# Minibinder design review: an HTH arsR-type domain-containing protein

The target is a bacterial HTH arsR-type domain-containing protein.

Target sequence: MTKEFADLAKFLRVAGEDNRLKILCILKDGEHCVCEIVDNLDLPQNLISTHLKALKELKLVESRKEWKKVYYSVNKKTFKKYNSLLTNFLKNYE

Starting binder sequence: SDEEDEEAFERAFLVFGFSFLLETNDPAEAIKKAFELMEKIIERYSNGDDPDFKEFFEELMKED

Modelled complex:
């Protein structure tokens, strides 16, 4: 099996964790700073920051710094890439 | 276990639904596409003799 299939499975595992998926849903409509994400979730800020780090490591989110705040947004290109790869993987084995 | 397999499938379905919603901005279309992918994953899981899918599924079931 190729490394691509392992990466696709890791993508689904990381993005699909309950709290990380909730964070992604908050970010769907636009970028937010960590404080705004905390306001929407009943979770400690340090846990949310840890989840954002995991998402960023797989390039599922992007960040930018503006003054004293860090803003996060969904990287739609990454999600499209993994969906296309997985769709092609399943088609090729039909 | 069967419960862990179902949780892994549910996790995958939710991510597919989210990903297709990002692309289409149409919840009905996103759900339809997510189900189509899930049908193929379940079919491959049921066959049992696909070494590529076996490795894929093992990685999907790992914990953080």
């Amino acid at each position: 099996m190729t490394k691509e299939f392992a990466d696709l499975a890791k993508f689904l595992r990381v993005a699909g964790e309950d709290n990380r998926l909730k964070i992604l849903c908050i970010l769907k409509d636009g970028e937010h700073c960590v404080c705004e994400i905390v306001d929407n979730l009943d979770l400690p800020q340090n846990l949310i920051s840890t989840h954002l780090k995991a998402l960023k490591e797989l390039k599922l989110v992007e960040s930018r710094k503006e003054w004293k705040k860090v803003y996060y947004s969904v990287n739609k290109k990454t999600f499209k890439k993994y969906n296309s790869l997985l769709t092609n993987f399943l088609k090729n084995y039909e | 276990s069967d419960e862990e397999d179902e949780e892994a499938f549910e996790r995958a379905f939710l991510v597919f639904g989210f990903s297709f919603l990002l692309e289409t901005n149409d919840p009905a279309e996103a759900i339809k596409k997510a189900f189509e992918l899930m049908e193929k994953i379940i079919e491959r899981y049921s066959n049992g003799d696909d070494p590529d899918f076996k490795e894929f599924f093992e990685e999907l079931m790992k914990e953080d």

Every structure and effect described here comes from computation, not from experiment.

## Helix 1 and the contacts flanking it

Step 1 swaps binder phenylalanine 18 to aspartate, which is predicted to impair binding severely. In helix 1, Phe18 lies against target Leu21, Leu24, Cys25, Lys28 and Phe79, whereas the variant cannot be placed reliably on the target. A short, charged side chain probably cannot cover this mostly nonpolar patch and is costly to bury there. The starting sequence remains the working design.

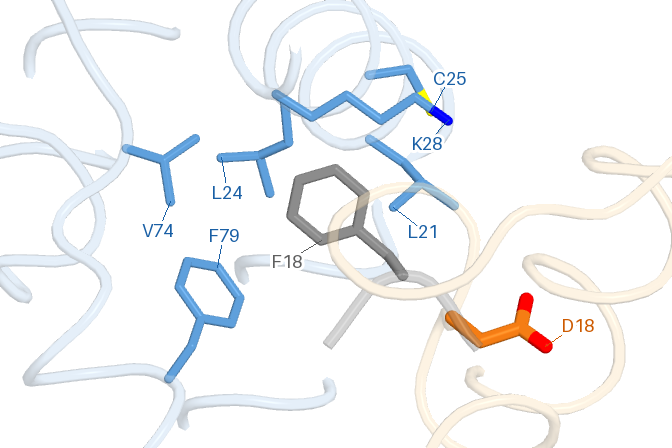
Phenylalanine 18 to aspartate, with the old side chain in gray, the new one in orange, and target residues including Leu21, Leu24, Cys25 and Phe79 in blue. Throughout, dashed lines are the polar contacts of just the one model drawn; the text goes by what most predictions agree on, which may be fewer bonds.

Step 2 changes glutamate 59 to aspartate in binder helix 3, and predicted binding is essentially unchanged. The shorter acid trades target Ala6 and Lys10 for Met1, but still touches Ala9 and keeps both the salt bridge and the backbone hydrogen bond with Arg13. Preserving that pairing may be what matters. The swap is not kept.

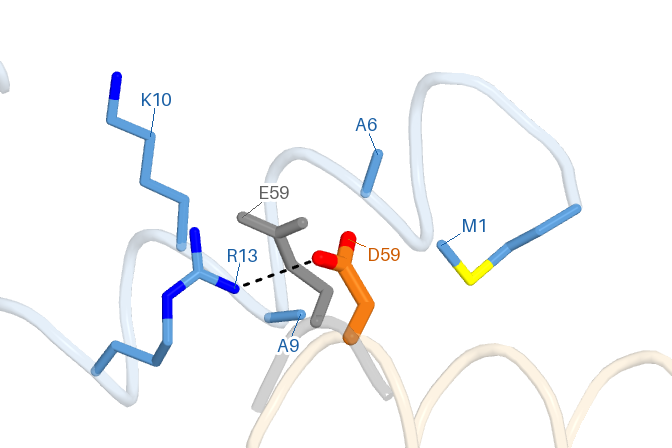
Glutamate 59 to aspartate, with target Met1, Ala6, Ala9, Lys10 and Arg13.

In step 3, binder alanine 12 to glutamate is predicted to bind far worse. Ala12, in helix 1, only grazes target Leu12, yet the variant yields no dependable complex. The likely explanation is that a larger, charged group fits poorly so close to a leucine. Alanine stays.

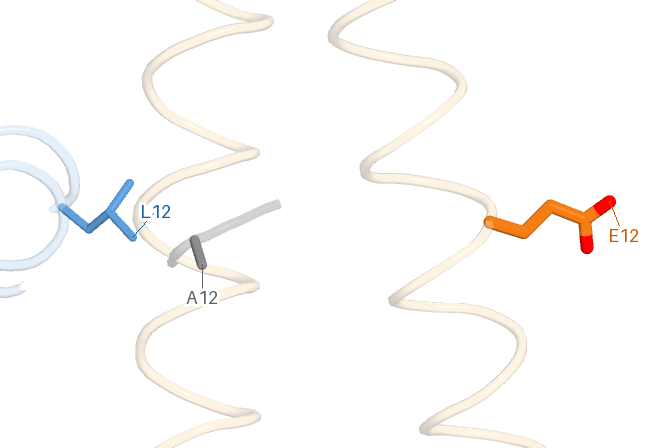
Alanine 12 to glutamate, laid onto the working design's pose beside target Leu12.

Step 4, arginine 44 to lysine in binder helix 2, leaves predicted binding about where it was. Arg44 rests against target Phe89 and Tyr93. Lysine gives up Phe89 but stays on Tyr93 and hydrogen-bonds to its backbone, so either long, basic side chain seems to serve. The working design retains arginine.

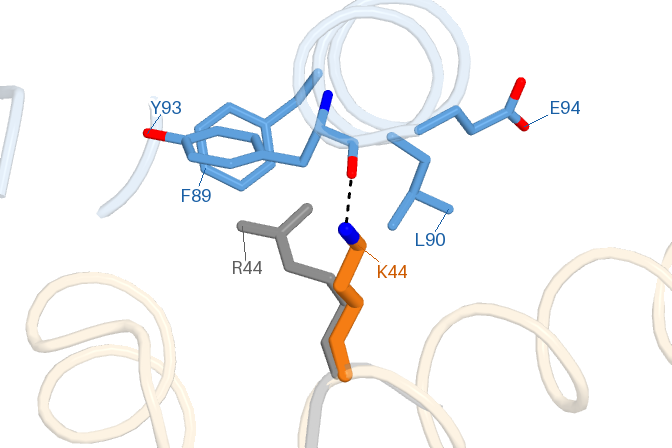
Arginine 44 to lysine, with target Phe89, Leu90, Tyr93 and Glu94.

With binder phenylalanine 18 to tyrosine in step 5, predicted binding is again unchanged. The ring still covers target Leu21, Leu24, Cys25 and Phe79, losing Lys28 and adding a hydrogen bond to the backbone of Leu24. The patch apparently accepts a polar tip when the nonpolar bulk remains. Tyrosine is not adopted.

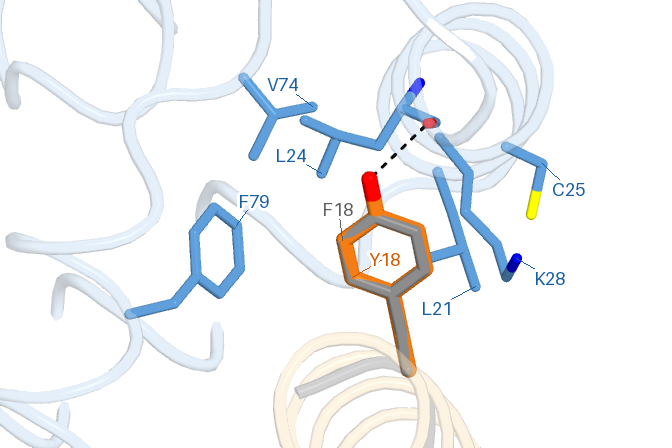
Phenylalanine 18 to tyrosine, with target Leu21, Leu24, Cys25, Lys28 and Phe79.

## Around target Leu12, Arg13 and Asn83

Step 6 combines two binder swaps, phenylalanine 16 to lysine and aspartate 64 to asparagine, and predicted binding is sharply reduced. Phe16 in helix 1 contacts target Leu12 and Leu86, while the terminal Asp64 forms salt bridges with target Arg13 and Arg20. The variant has no trustworthy binding geometry. It brings a charge to a nonpolar site and neutralizes a paired acid, and this step cannot separate those effects. Both swaps are dropped.

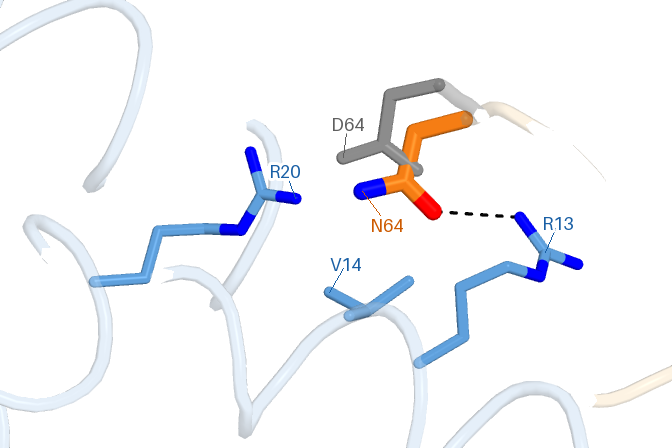
Aspartate 64 to asparagine, with target Arg13, Val14 and Arg20.

Step 7 takes glutamate 23 to alanine at the end of binder helix 1 and is predicted to impair binding. Either residue only brushes target Asn83, and binder Ser19 even gains a backbone hydrogen bond with that asparagine. The contacts do not explain the loss. Glu23 stays.

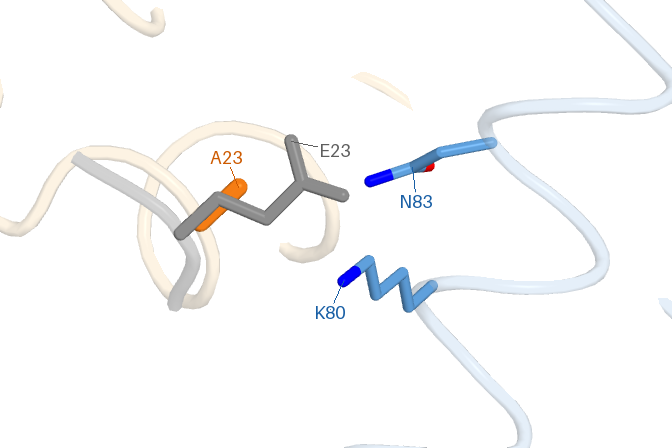
Glutamate 23 to alanine, with target Lys80 and Asn83.

In step 8, binder aspartate 64 to glutamine makes no real difference to predicted binding and is not kept. The salt bridges with target Arg13 and Arg20 give way to simple contact with Arg13 and Val14, and binder Phe56 picks up target Phe89. The terminal charge therefore looks dispensable. That casts suspicion on Lys16 in step 6, although neither of that step's swaps is tested alone.

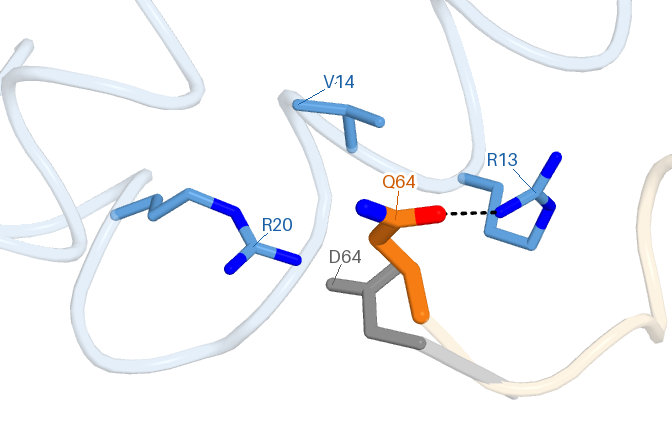
Aspartate 64 to glutamine, with target Arg13, Val14 and Arg20.

Step 9 swaps arginine 11 to tyrosine in binder helix 1, and the variant is predicted to bind worse. Arg11 touches target Arg13 and Gly16, while tyrosine keeps only Gly16. Elsewhere, binder Phe16 gains target Asn83, and target Leu90 exchanges binder Lys40 for Phe53. These mixed shifts offer no clear cause, and the swap is discarded.

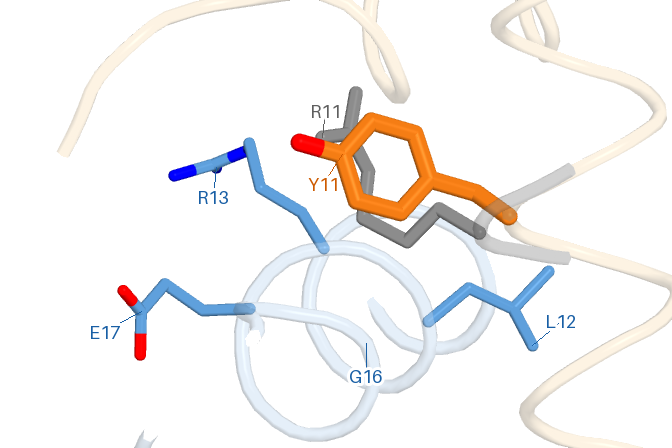
Arginine 11 to tyrosine, with target Leu12, Arg13, Gly16 and Glu17.

## The aromatic contacts and the length of helix 1

Step 10 pairs binder phenylalanine 18 to methionine with phenylalanine 56 to tyrosine, and together they are predicted to impair binding greatly. Phe18 covers the patch around target Leu24, and Phe56 in helix 3 sits against target Leu8, Ala9 and Leu12. No reliable complex emerges for the variant. Losing one ring and adding a hydroxyl to the other could each disturb a nonpolar contact, so neither can be singled out. Both phenylalanines stay.

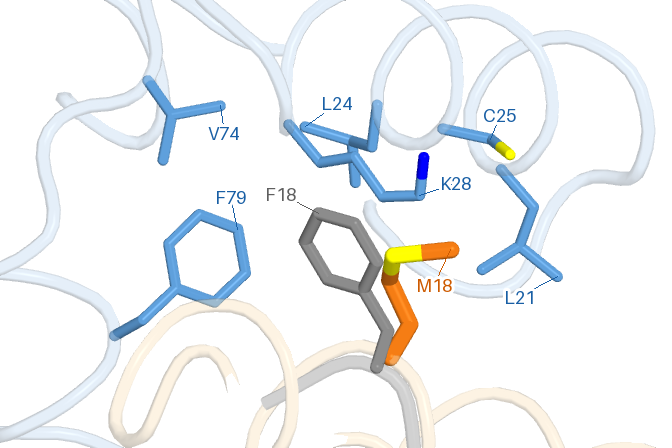
Phenylalanine 18 to methionine, with target Leu21, Leu24, Cys25 and Phe79.

In step 11, binder arginine 11 to aspartate reduces predicted binding and is set aside. Like tyrosine, aspartate touches target Gly16 but not Arg13. Both replacements also remove a positive charge in the neighborhood of target Glu17, which might matter, although no salt bridge is modelled there.

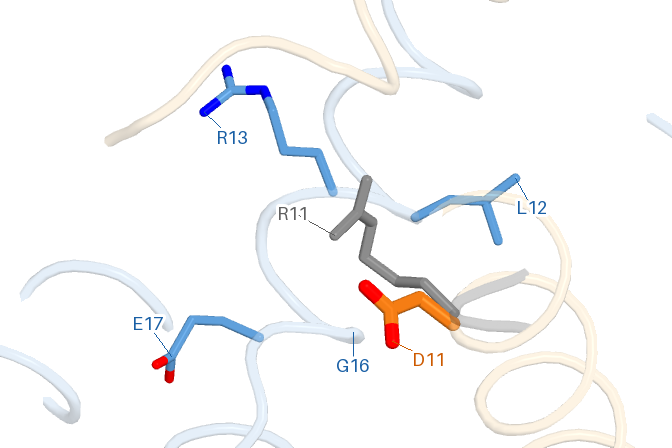
Arginine 11 to aspartate, with target Leu12, Arg13, Gly16 and Glu17.

Step 12 shortens binder glutamate 23 to aspartate, with predicted binding unchanged. The faint contact moves from target Asn83 to Lys80. Since aspartate is tolerated and alanine is not, an acidic or at least polar group may be useful near this lysine. The working design keeps glutamate.

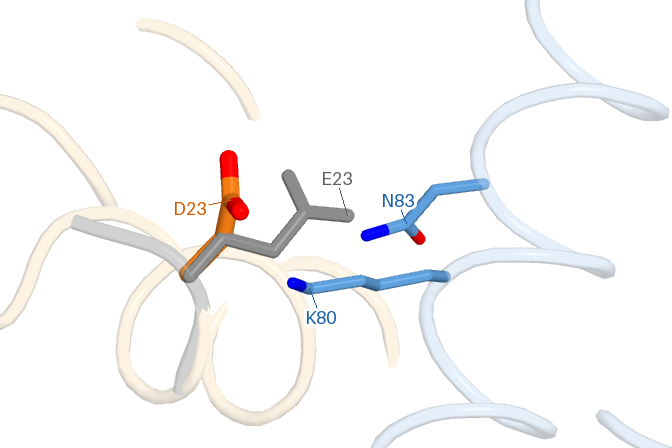
Glutamate 23 to aspartate, with target Lys80 and Asn83.

Step 13, serine 19 to methionine in binder helix 1, is predicted to improve binding. Serine only skims target Phe11, Phe79 and Asn83, whereas methionine settles against Phe79, Asn83 and Leu86. Its long, flexible, nonpolar side chain probably fills space that serine leaves open. In addition, binder Glu23 now hydrogen-bonds to target Asn83, Arg44 hydrogen-bonds to the backbone of target Phe89, and Phe56 reaches that same phenylalanine. Met19 enters the working design.

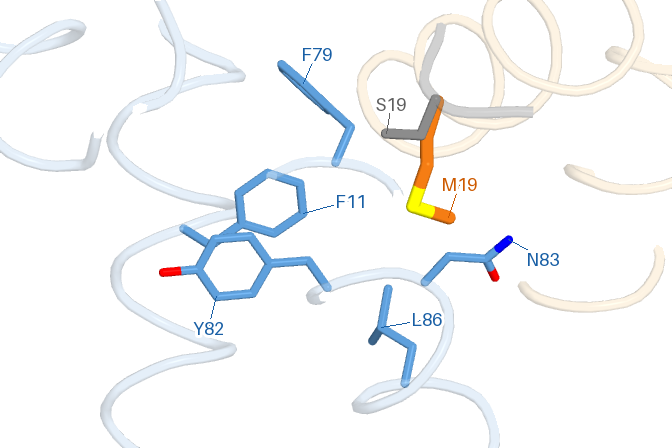
Serine 19 to methionine, with target Phe11, Phe79, Tyr82, Asn83 and Leu86.

## From the target's C-terminus to Arg13

Step 14 changes glutamate 43 to lysine in binder helix 2, and the variant is predicted to bind better. Glu43 has no lasting contact with the target, and lysine comes just within reach of target Tyr93 and Glu94. Binder Lys40 gains Tyr93, while Phe18 loses target Lys28. With so little direct contact, the benefit plausibly comes from replacing a negative charge with a positive one near the target's acidic C-terminus. Lys43 is carried forward with Met19.

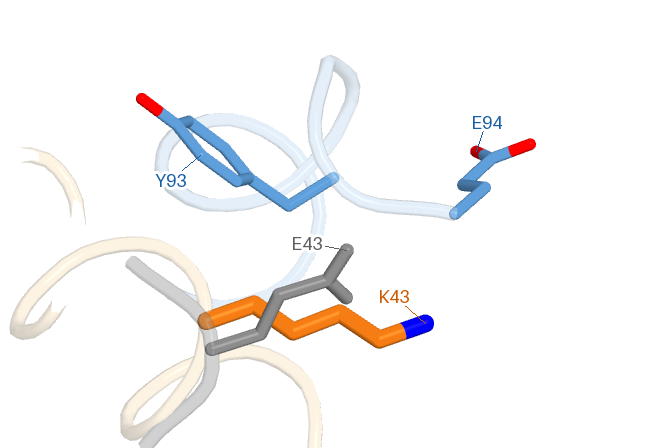
Glutamate 43 to lysine, with target Tyr93 and Glu94.

Step 15 makes binder phenylalanine 18 to methionine on its own, and predicted binding holds steady. Methionine keeps target Leu24 and Cys25 but loses Leu21 and Phe79. Target Lys28 gains contact with binder Leu22 and loses a hydrogen bond with binder Asn25. Nonpolar bulk thus seems sufficient without a ring. This points to Tyr56, or to the combination, in step 10, though the working design has changed since then. Phe18 is retained.

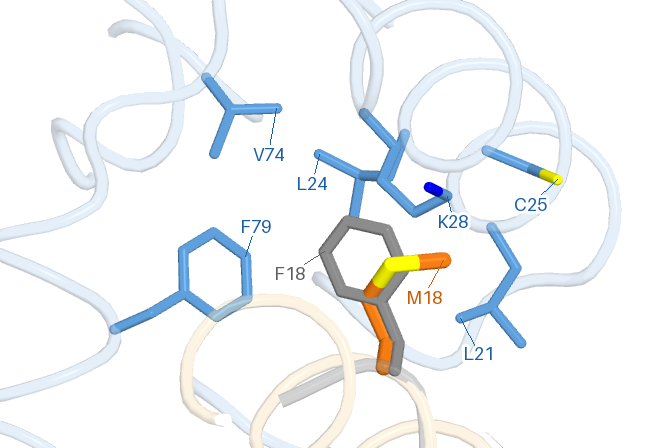
Phenylalanine 18 to methionine, with target Leu21, Leu24, Cys25, Lys28 and Phe79.

Step 16 repeats binder arginine 11 to tyrosine in the current working design, and predicted binding is reduced. Here arginine touches only target Gly16, while tyrosine reaches Leu12 and Arg13 as well, and binder Lys40 loses target Tyr93. Broader local contact does not help, so the preference for arginine is unlikely to rest on touching Arg13. Its charge remains a possible reason, and Arg11 stays.

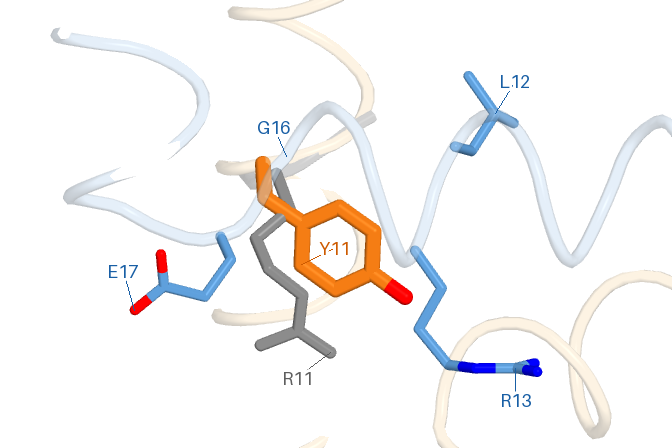
Arginine 11 to tyrosine, with target Leu12, Arg13, Gly16 and Glu17.

Step 17 combines binder alanine 12 to serine with lysine 62 to arginine, and predicted binding is improved. Ser12 grazes target Leu12 as alanine does, staying small where glutamate was large and charged. In the binder's tail, Arg62 lies against target Arg13 as lysine does, now with the like charges close together. These contacts do not account for the gain, and neither swap can be credited alone. Both are kept.

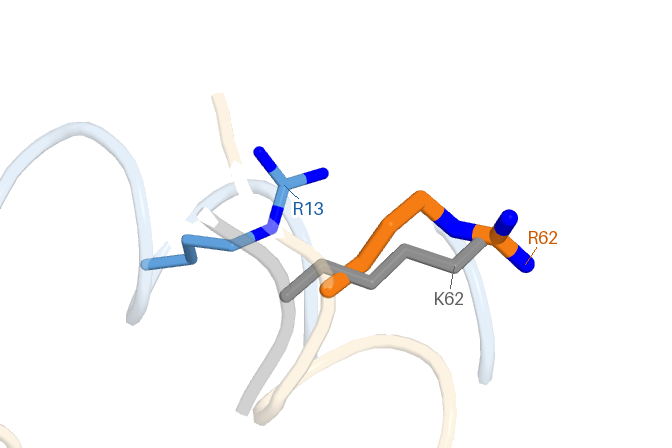
Lysine 62 to arginine, with target Arg13.

## The resulting interface

The best design overall carries Ser12, Met19, Lys43 and Arg62. It is predicted to bind far better than the starting sequence, and its interface is modelled with confidence.

Final binder sequence: SDEEDEEAFERSFLVFGFMFLLETNDPAEAIKKAFELMEKIIKRYSNGDDPDFKEFFEELMRED

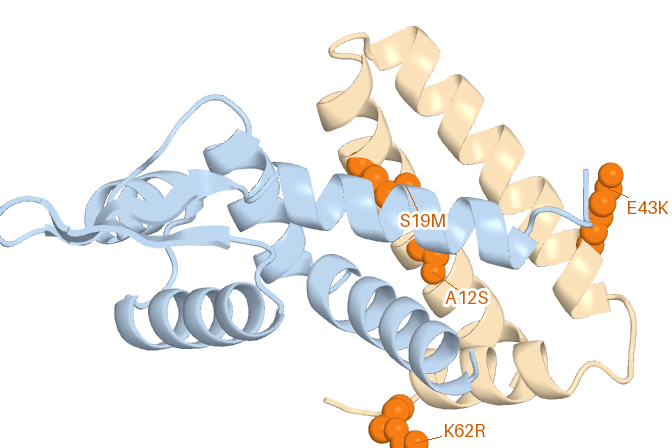
The whole final complex, with the target in pale blue, the binder in pale orange and the side chains that differ from the start as orange spheres.

The predictions favor a broad nonpolar face on binder helix 1. Position 18 needs hydrophobic bulk against target Leu24 and Cys25, which phenylalanine, tyrosine and methionine all supply. Position 19 does better with methionine than with serine, reaching target Phe79, Asn83 and Leu86. Phe16 and helix 3's Phe56 both meet target Leu12 and are safest left alone, though each is changed only as part of a pair. Binder Leu14, Val15, Leu22, Leu37, Ile41 and Leu60 complete much of this face but are untested.

Around the edges, the predictions favor arginine at binder position 11, a small residue at 12, an acid at 23 near target Asn83, and an acid at 59 for target Arg13. Basic side chains at 43 and 44 suit the target's Tyr93 and Glu94 end, while the salt bridges of binder Asp64 appear optional. The swaps to avoid are acids at 12 or 18, tyrosine or aspartate at 11, alanine at 23, and the pairings of Lys16 with Asn64 and Met18 with Tyr56.